The target is a DUF952 domain-containing protein from Acetobacteraceae: MSQSLCHVATEADWSAAQAGEVYAPAALARDGFLHCCTEAQLGFVLARHFTGATGLLVLRFDPDRVGAAIEWVRSEPDQDPFPHLFGPLPTAAIVSATPA

The starting binder is an antibody Fv: VH: EVQLLESGGGLVQPGGSLRLSCAASGFNLNPSLMNWVRQAPGKGLEWVSSIFFSTGLTYYADSLKGRFTISRDNSKNTLYLQMNSLRAEDTAVYYCARLYESRFYIWGQGTLVTVSS VL: QSVLTQPPSASGTPGQRVTISCTGTSSNLGDDAEVSWYQQLPGTAPKLLIYGNNKRASGVPNRFSGSKSGTSASLAISGLRSEDFADYYCGTHGTSVGSFVFGGGTRLEIK

Predicted structure:
Amino acid sequence: MSQSLCHVATEADWSAAQAGEVYAPAALARDGFLHCCTEAQLGFVLARHFTGATGLLVLRFDPDRVGAAIEWVRSEPDQDPFPHLFGPLPTAAIVSATPA
Amino acid sequence: EVQLLESGGGLVQPGGSLRLSCAASGFNLNPSLMNWVRQAPGKGLEWVSSIFFSTGLTYYADSLKGRFTISRDNSKNTLYLQMNSLRAEDTAVYYCARLYESRFYIWGQGTLVTVSS
Amino acid sequence: QSVLTQPPSASGTPGQRVTISCTGTSSNLGDDAEVSWYQQLPGTAPKLLIYGNNKRASGVPNRFSGSKSGTSASLAISGLRSEDFADYYCGTHGTSVGSFVFGGGTRLEIK
């Protein structure tokens, strides 16, 4: 059983990852983790944080195949927690990359 | 109480080496992005290096070019900075700090490194 | 030399308002950049005041506020108190991945 997790990426960052073995955008070092979500949370994330944005992909990955820790963090008191990935996302763990 | 405590500073001659430690109490450093930031006497803050406790992925300031090595030990809840080939301009107070969402929100109290003959 | 430019000093009297500027370029303080501000009291470690350009860290009084416009950020301190005597640093991520840069710092004197 594998429920994929989602990460919203730019086309540029995904292209850079495909040239190597990991997805490690500048935002990883900037935030200290990658922002992730469940499939059920994806619509909320896109509407709240990416309205009007173009050139975005949804990376779906298997959380059992990442080497980095995942912590579920509540950013707002009235919000369900979101998964934060504290390290790079191996391309081998990515199961799909589809337009947002 | 959440605390970071640096140690290992002291007086060293140019060309020498020191290893700094940063121990956390009240929280686990894993999986955080932990950092060293230094401050030369009378000068401003300068970021040195960072490491993800989860994976060991590291970043370094360009100016340090292989003289410093950041590391961690998850079992001891401790961050390290190995400093080799020390120069007078490395004289500073060295702080460890935790980064979260583009900010250093937990800082240690610092440890002084003096590089002098 | 600092990538982010701050005045080296500022001053005010108790009860007044002061602003401290932090000026960068489109490469480090562009539209998507986020600025944080740190207070360093004499002889102590830095402490986070402001993050995300304008959000106060936990426990920071509302007389501290931040803003960013274009390639400039500002820290405003109203109702100045003698305990506000400190150095103040802005910071943001640098152009190299994983790097972080601070302004040169501003020494605030309370007269």

The site includes a helical stretch of the target (A26 and L28 to D31), the loop residues around it (V22, A24, G32, F33, H35), loops at G67 to A69 and F86 to P88, and strand residues E71 and H84. Binder residues carry the label VH or VL, and numbering runs sequentially along each chain. All structures and outcomes here are computed predictions, and none has been tested by experiment.

Is the VH L99→I/E101→Y variant affinity-enhancing, affinity-reducing, or neutral relative to the starting design?

Prediction: Strongly affinity-reducing. In CDR-H3, VH L99 rests against target D31, whereas isoleucine only grazes target R30. VH Y101 keeps the glutamate's backbone hydrogen bond with target D31 and its contact with F33, and also reaches H35 and H84. The wider contact does not rescue the pair, though either edit could cause the loss. The starting design remains the incumbent, the best design so far, on which each variant is built and against which it is judged.

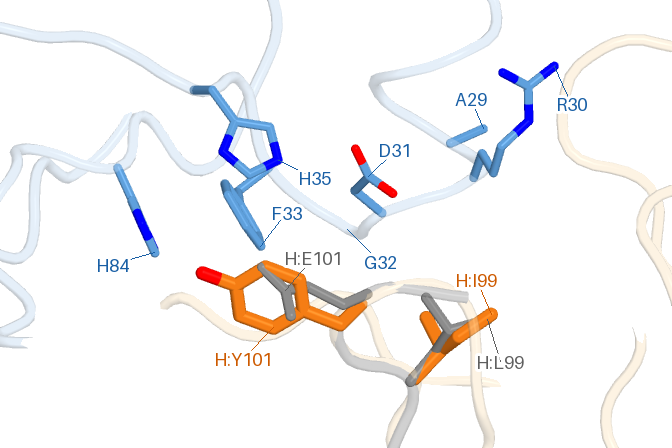
VH L99→I/E101→Y is shown near target R30, D31, F33, H35 and H84, with old side chains gray, new ones orange and target residues blue. In every panel, a dashed line is a polar contact in that particular model; the text follows the consensus of the predictions, so the two can differ.

Does VH F52→Y/VL G98→N weaken the interaction between the binder and the target?

Prediction: Yes, it weakens it greatly, and the complex cannot be modelled reliably. In the incumbent, VH F52 of CDR-H2 lies against target L28, G32 and F86, while VL G98 of CDR-L3 just brushes target A29. A hydroxyl may be unwelcome in that nonpolar patch, or asparagine may not fit where glycine does. Neither edit is kept.

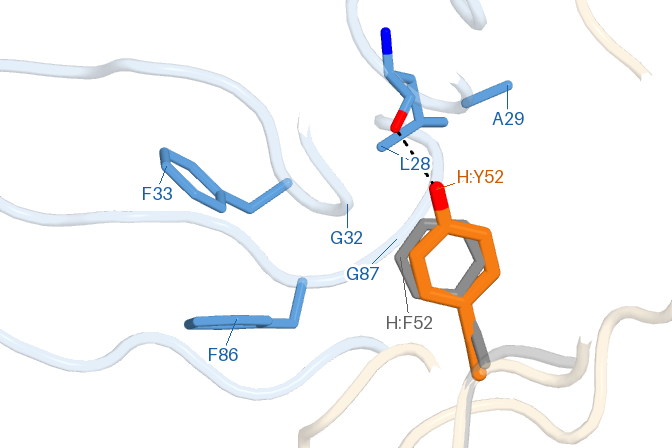
VH F52→Y is shown among target L28, G32, F86 and G87.

Does VH L57→F/VH L99→K/VL H93→D reduce the binder's affinity for the target?

Prediction: No, it raises it. In CDR-H2, VH F57 retains leucine's contact with target P88 and adds A24. VH K99 leaves target D31 to lie along R30 and hydrogen-bond to the backbone of A29. In CDR-L3, VL D93 still touches target R30, where a negative charge plausibly suits the arginine. The hydrogen bond from VL H93 to the R30 backbone disappears, as does a similar one from VH S102. No edit can be credited alone, and all three enter the incumbent.

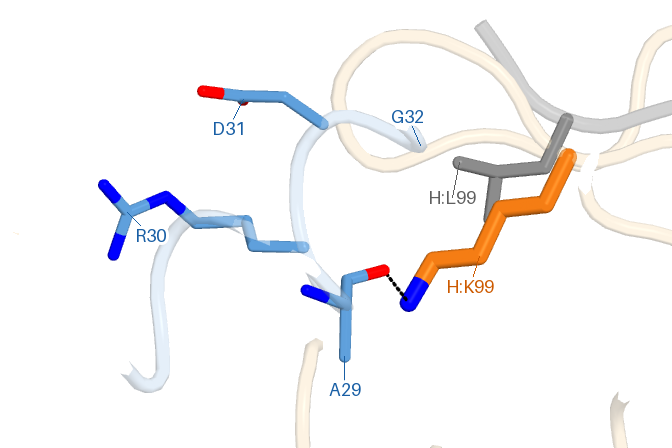
VH L99→K is shown beside target A29, R30, D31 and G32.

How would you classify VH P31→G/L33→Y: affinity-enhancing, affinity-reducing, or neutral?

Prediction: Sharply affinity-reducing, with no dependable binding arrangement. Both positions are in CDR-H1, where the starting design sets VH P31 against target A69, E71 and F86, and VH L33 against target A29 and G32. Glycine removes proline's rigidity and packing surface, and tyrosine may be too bulky so near the target backbone. The incumbent stands.

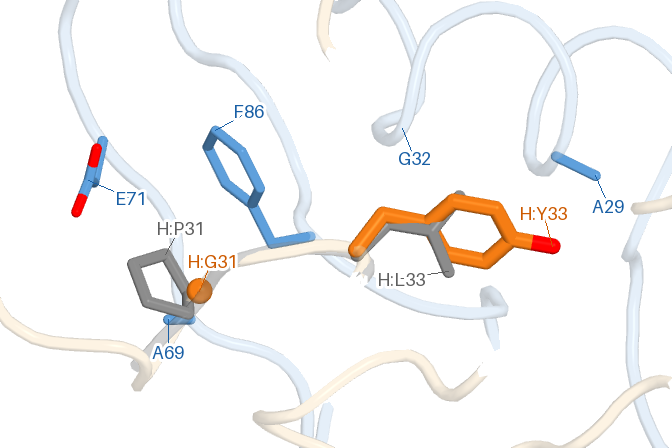
VH P31→G/L33→Y is laid onto the earlier design's pose, near target A29, G32, A69, E71 and F86.

Does VH S54→W/F57→W/Y59→L weaken the interaction with the target?

Prediction: Yes, severely, and the binder's placement becomes uncertain. In the incumbent's CDR-H2, VH S54 hydrogen-bonds to the backbone of target A69 and F86, VH F57 covers target A24 and P88, and VH Y59 meets target A29. Tryptophan is unlikely to reproduce a small serine's close hydrogen bonds, but the three effects cannot be separated here. The edits are dropped.

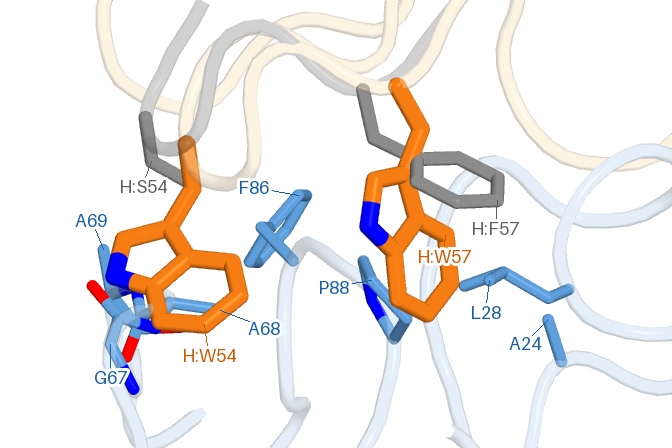
VH S54→W/F57→W is overlaid on the earlier design's pose, with target A24, A68, A69, F86 and P88.

Does VH F52→M/VL D93→G lower the binder's affinity?

Prediction: Yes, it lowers it greatly, leaving no trustworthy model of the complex. The incumbent's VH F52 touches target L28, G32, F86 and G87, and VL D93 touches target R30. Methionine is nonpolar but lacks a flat, rigid ring, and glycine offers the arginine no side chain. Either loss could matter, and the incumbent is unchanged.

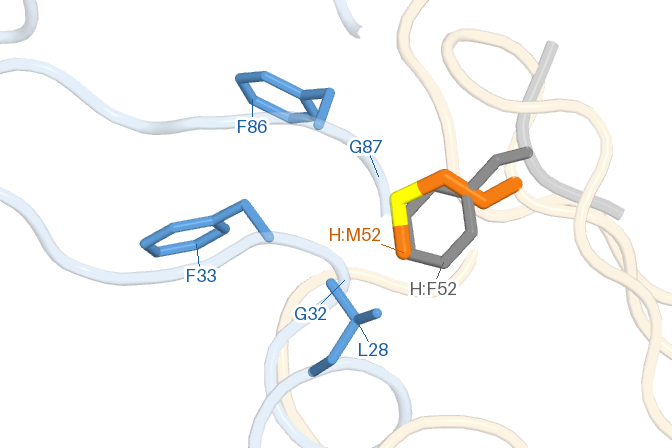
VH F52→M is placed on the earlier design's pose, beside target L28, G32, F86 and G87.

Is VH Y105→D/VL A57→P affinity-enhancing, affinity-reducing, or neutral?

Prediction: Affinity-enhancing. Neither VH 105 in CDR-H3 nor VL 57 in CDR-L2 contacts the target consistently, before or after. Elsewhere, VH T55 gains target G67 and VH P31 loses target A69. The contacts do not explain the gain, although an indirect effect on loop shape is possible. Both edits are carried forward.

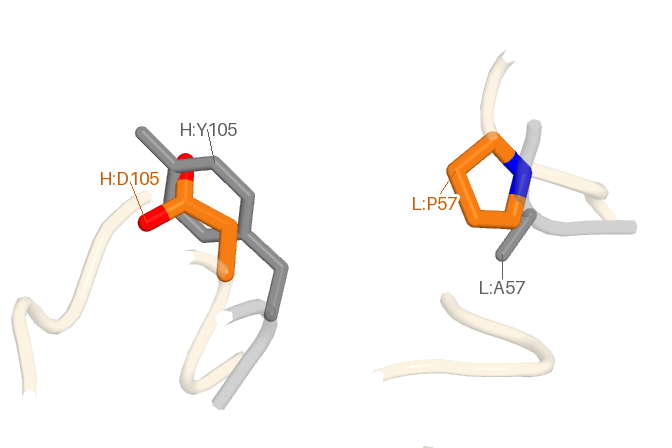
VH Y105→D/VL A57→P is shown, with no target residue near enough to draw.

Does VH T55→V weaken the interaction between the binder and the target?

Prediction: No, the interaction tightens. This CDR-H2 position lies against target G67 and A68 with either residue. Valine keeps threonine's branched shape but has a methyl in place of the hydroxyl, which probably suits these small nonpolar neighbours better. The gain comes even though VH S54 loses its hydrogen bond to the target F86 backbone and VH Y100 loses contact with the same residue. VH V55 joins the incumbent.

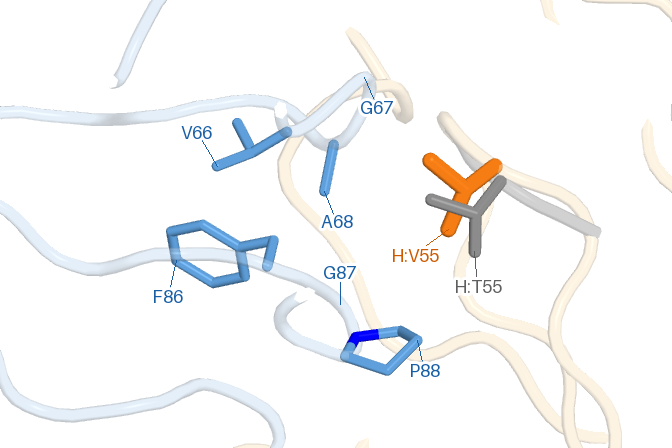
VH T55→V is shown near target G67, A68, F86 and P88.

Does VH L33→A/F52→Y/F57→L reduce affinity for the target?

Prediction: Yes, by a wide margin, and no reliable bound structure emerges. The edits shrink VH L33, which meets target G32, and VH F57, which spans target A24 and P88. They also add a hydroxyl to VH F52, beside target L28 and F86. Both variants with tyrosine there fare badly, but neither isolates it. The incumbent stays.

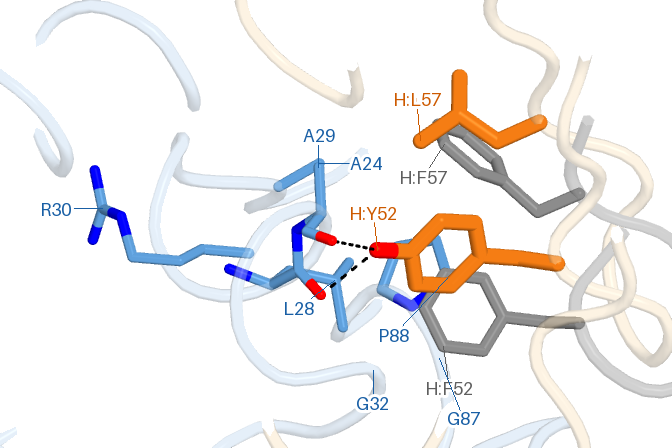
VH F52→Y/F57→L is shown with target A24, L28, G32, G87 and P88.

Which class fits VH F52→W: affinity-enhancing, affinity-reducing, or neutral?

Prediction: Strongly affinity-reducing. Tryptophan keeps target L28, G32 and G87 but trades F86 for P88, and the binder shifts. VH V55, F57 and Y100 pick up target P88, V22 and F86, respectively. Meanwhile, VH P31 loses target E71 and F86, and VH L33 loses target G32. The larger ring seems to lever CDR-H1 away, a cost the new contacts do not repay. VH F52 is retained.

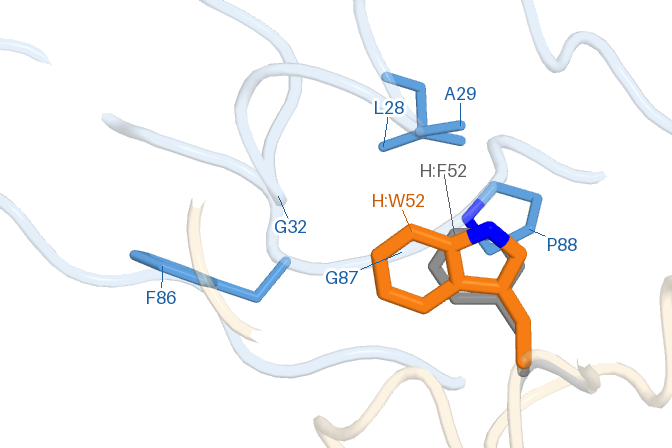
VH F52→W is shown with the old binder laid onto the new pose, near target L28, G32, F86, G87 and P88.

Does VH Y59→D/S102→Q weaken the interaction?

Prediction: Yes, it weakens it. VH Y59 leans on target A29, whereas aspartate makes no lasting contact. In CDR-H3, VH Q102 preserves serine's backbone-to-backbone hydrogen bond with target R30 and adds packing against that residue. Losing the ring may outweigh this addition, though the pair alone cannot establish that. Neither edit is kept.

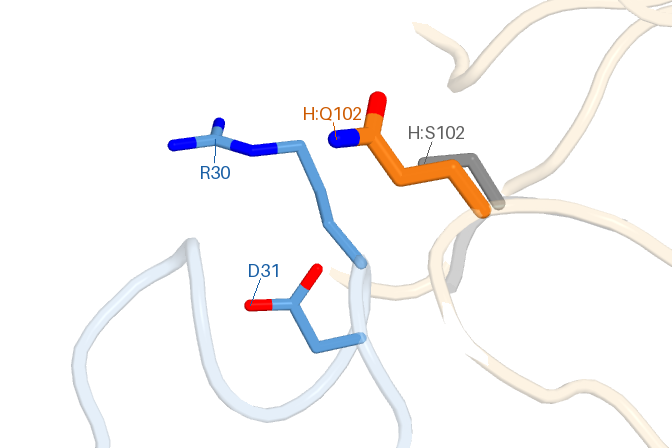
VH S102→Q is shown beside target R30 and D31.

Does VH V55→T/F57→L reduce the binder's affinity for the target?

Prediction: Yes, it reduces it greatly. Both edits restore starting residues. VH T55 touches target A68 and P88 instead of G67 and A68, and VH L57 keeps target P88 but no longer reaches A24. VH S54 also stops packing against target A69, while VH Y100 regains target F86. The result fits the earlier benefit of valine and suggests that the ring at VH 57 contributes too. The incumbent holds.

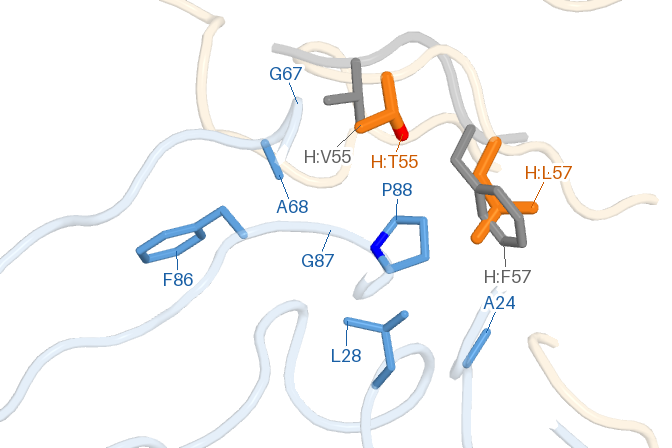
VH V55→T/F57→L is shown with target A24, G67, A68 and P88.

Is VH F57→W affinity-enhancing, affinity-reducing, or neutral toward the target?

Prediction: Essentially neutral. Tryptophan preserves phenylalanine's contacts with target A24 and P88 and extends to V22, without clear benefit. This position appears to have room for a larger ring, so the loss with VH S54→W/F57→W/Y59→L more likely involves the other edits. The incumbent keeps VH F57.

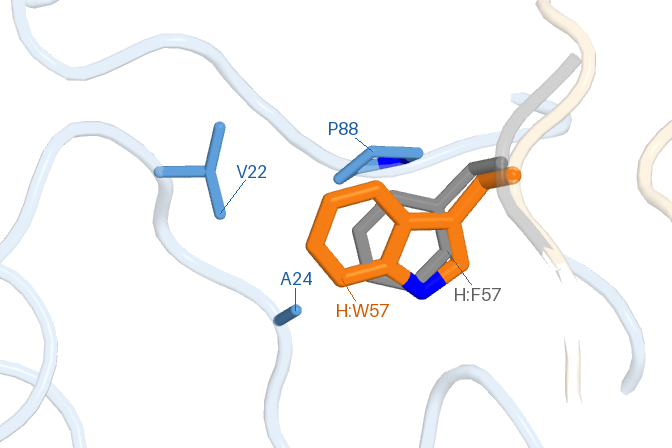
VH F57→W is shown against target V22, A24 and P88.

Does VH Y59→D alone weaken the interaction with the target?

Prediction: Yes, it weakens the interaction. The contact with target A29 again disappears, probably because a short, charged side chain cannot replace a ring against alanine's methyl group. This edit is enough to account for the decline seen when it accompanies VH S102→Q. VH Y59 stays.

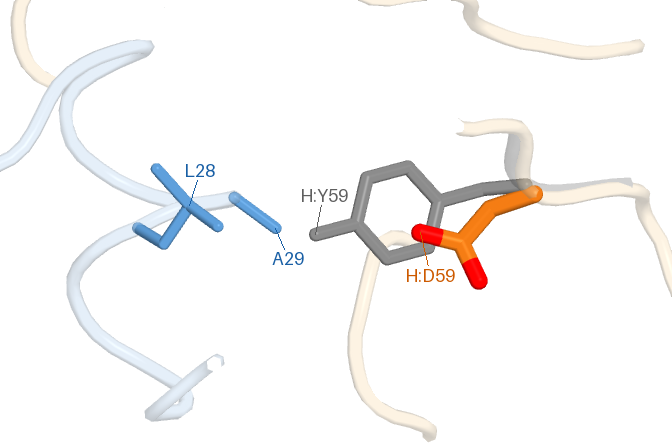
VH Y59→D is shown near target L28 and A29.

Does VH L33→I reduce the binder's affinity?

Prediction: Yes, it reduces it sharply. Both isomers touch target G32, but VH S54 loses its packing against target A68 and A69, and VH K99 its packing against target R30. VH S102 regains a hydrogen bond to the R30 backbone, which does not compensate. Isoleucine branches closer to the main chain and may disturb the seating of neighbouring loops. The edit is not kept.

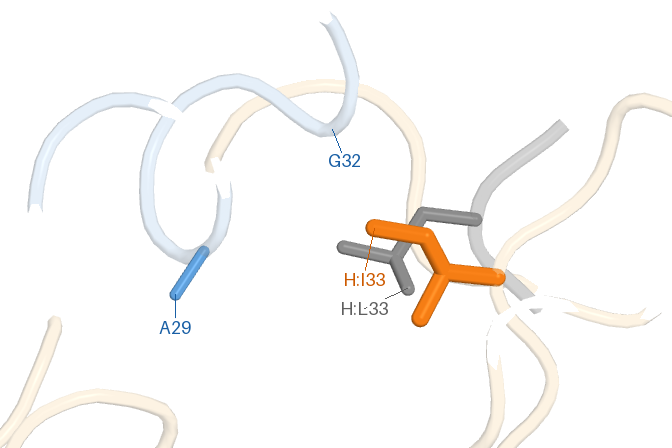
VH L33→I is shown beside target A29 and G32.

The best design overall is the incumbent established by VH T55→V. It carries VH T55→V/L57→F/L99→K/Y105→D and VL A57→P/H93→D, and it is predicted to bind far better than the starting design, with a confidently modelled interface.

Its sequence is: VH: EVQLLESGGGLVQPGGSLRLSCAASGFNLNPSLMNWVRQAPGKGLEWVSSIFFSVGFTYYADSLKGRFTISRDNSKNTLYLQMNSLRAEDTAVYYCARKYESRFDIWGQGTLVTVSS VL: QSVLTQPPSASGTPGQRVTISCTGTSSNLGDDAEVSWYQQLPGTAPKLLIYGNNKRPSGVPNRFSGSKSGTSASLAISGLRSEDFADYYCGTDGTSVGSFVFGGGTRLEIK

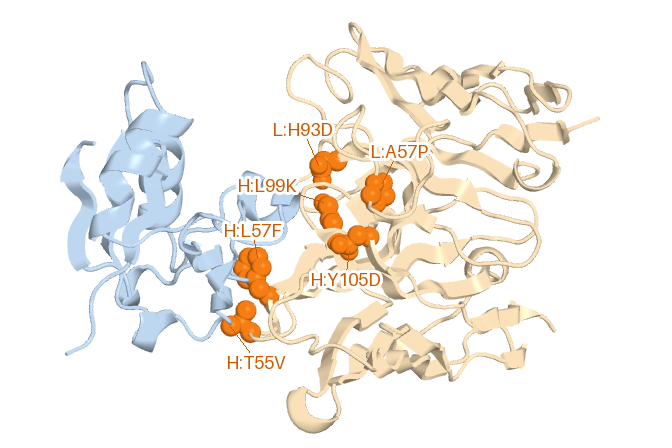
The whole final complex is shown with the target pale blue, the binder pale orange and the side chains that differ from the start as orange spheres.

For this target, the predictions favor a closely fitted, largely nonpolar CDR-H2. VH 52 does best as phenylalanine against target L28, G32, F86 and G87. VH 55 prefers valine to threonine beside target G67 and A68, VH 57 takes phenylalanine or tryptophan over target A24 and P88, and VH 59 prefers tyrosine to aspartate at target A29. Small, polar VH S54 supplies a hydrogen bond to the target A69 backbone. In CDR-H1, the favored design keeps VH P31 against target E71 and F86, and VH L33 against target G32.

Around the target helix, the favored contacts are more polar. VH K99 hydrogen-bonds to the target A29 backbone, the backbones of VH E101 and S102 pair with those of target D31 and R30, and VL D93 sits against R30. On either side, VH Y100 meets target F33 and VL V97 meets target A26. VH K99 and VL D93 are supported only as part of a group of edits, as are VH D105 and VL P57 outside the contact surface.

The predictions argue against tryptophan at VH 52, isoleucine at VH 33 and aspartate at VH 59, and against the tested combinations that remodel CDR-H1 or put bulk at VH 54. They favor preserving the fit of these loops over simply adding contacts, since even a conservative swap can carry a large predicted cost.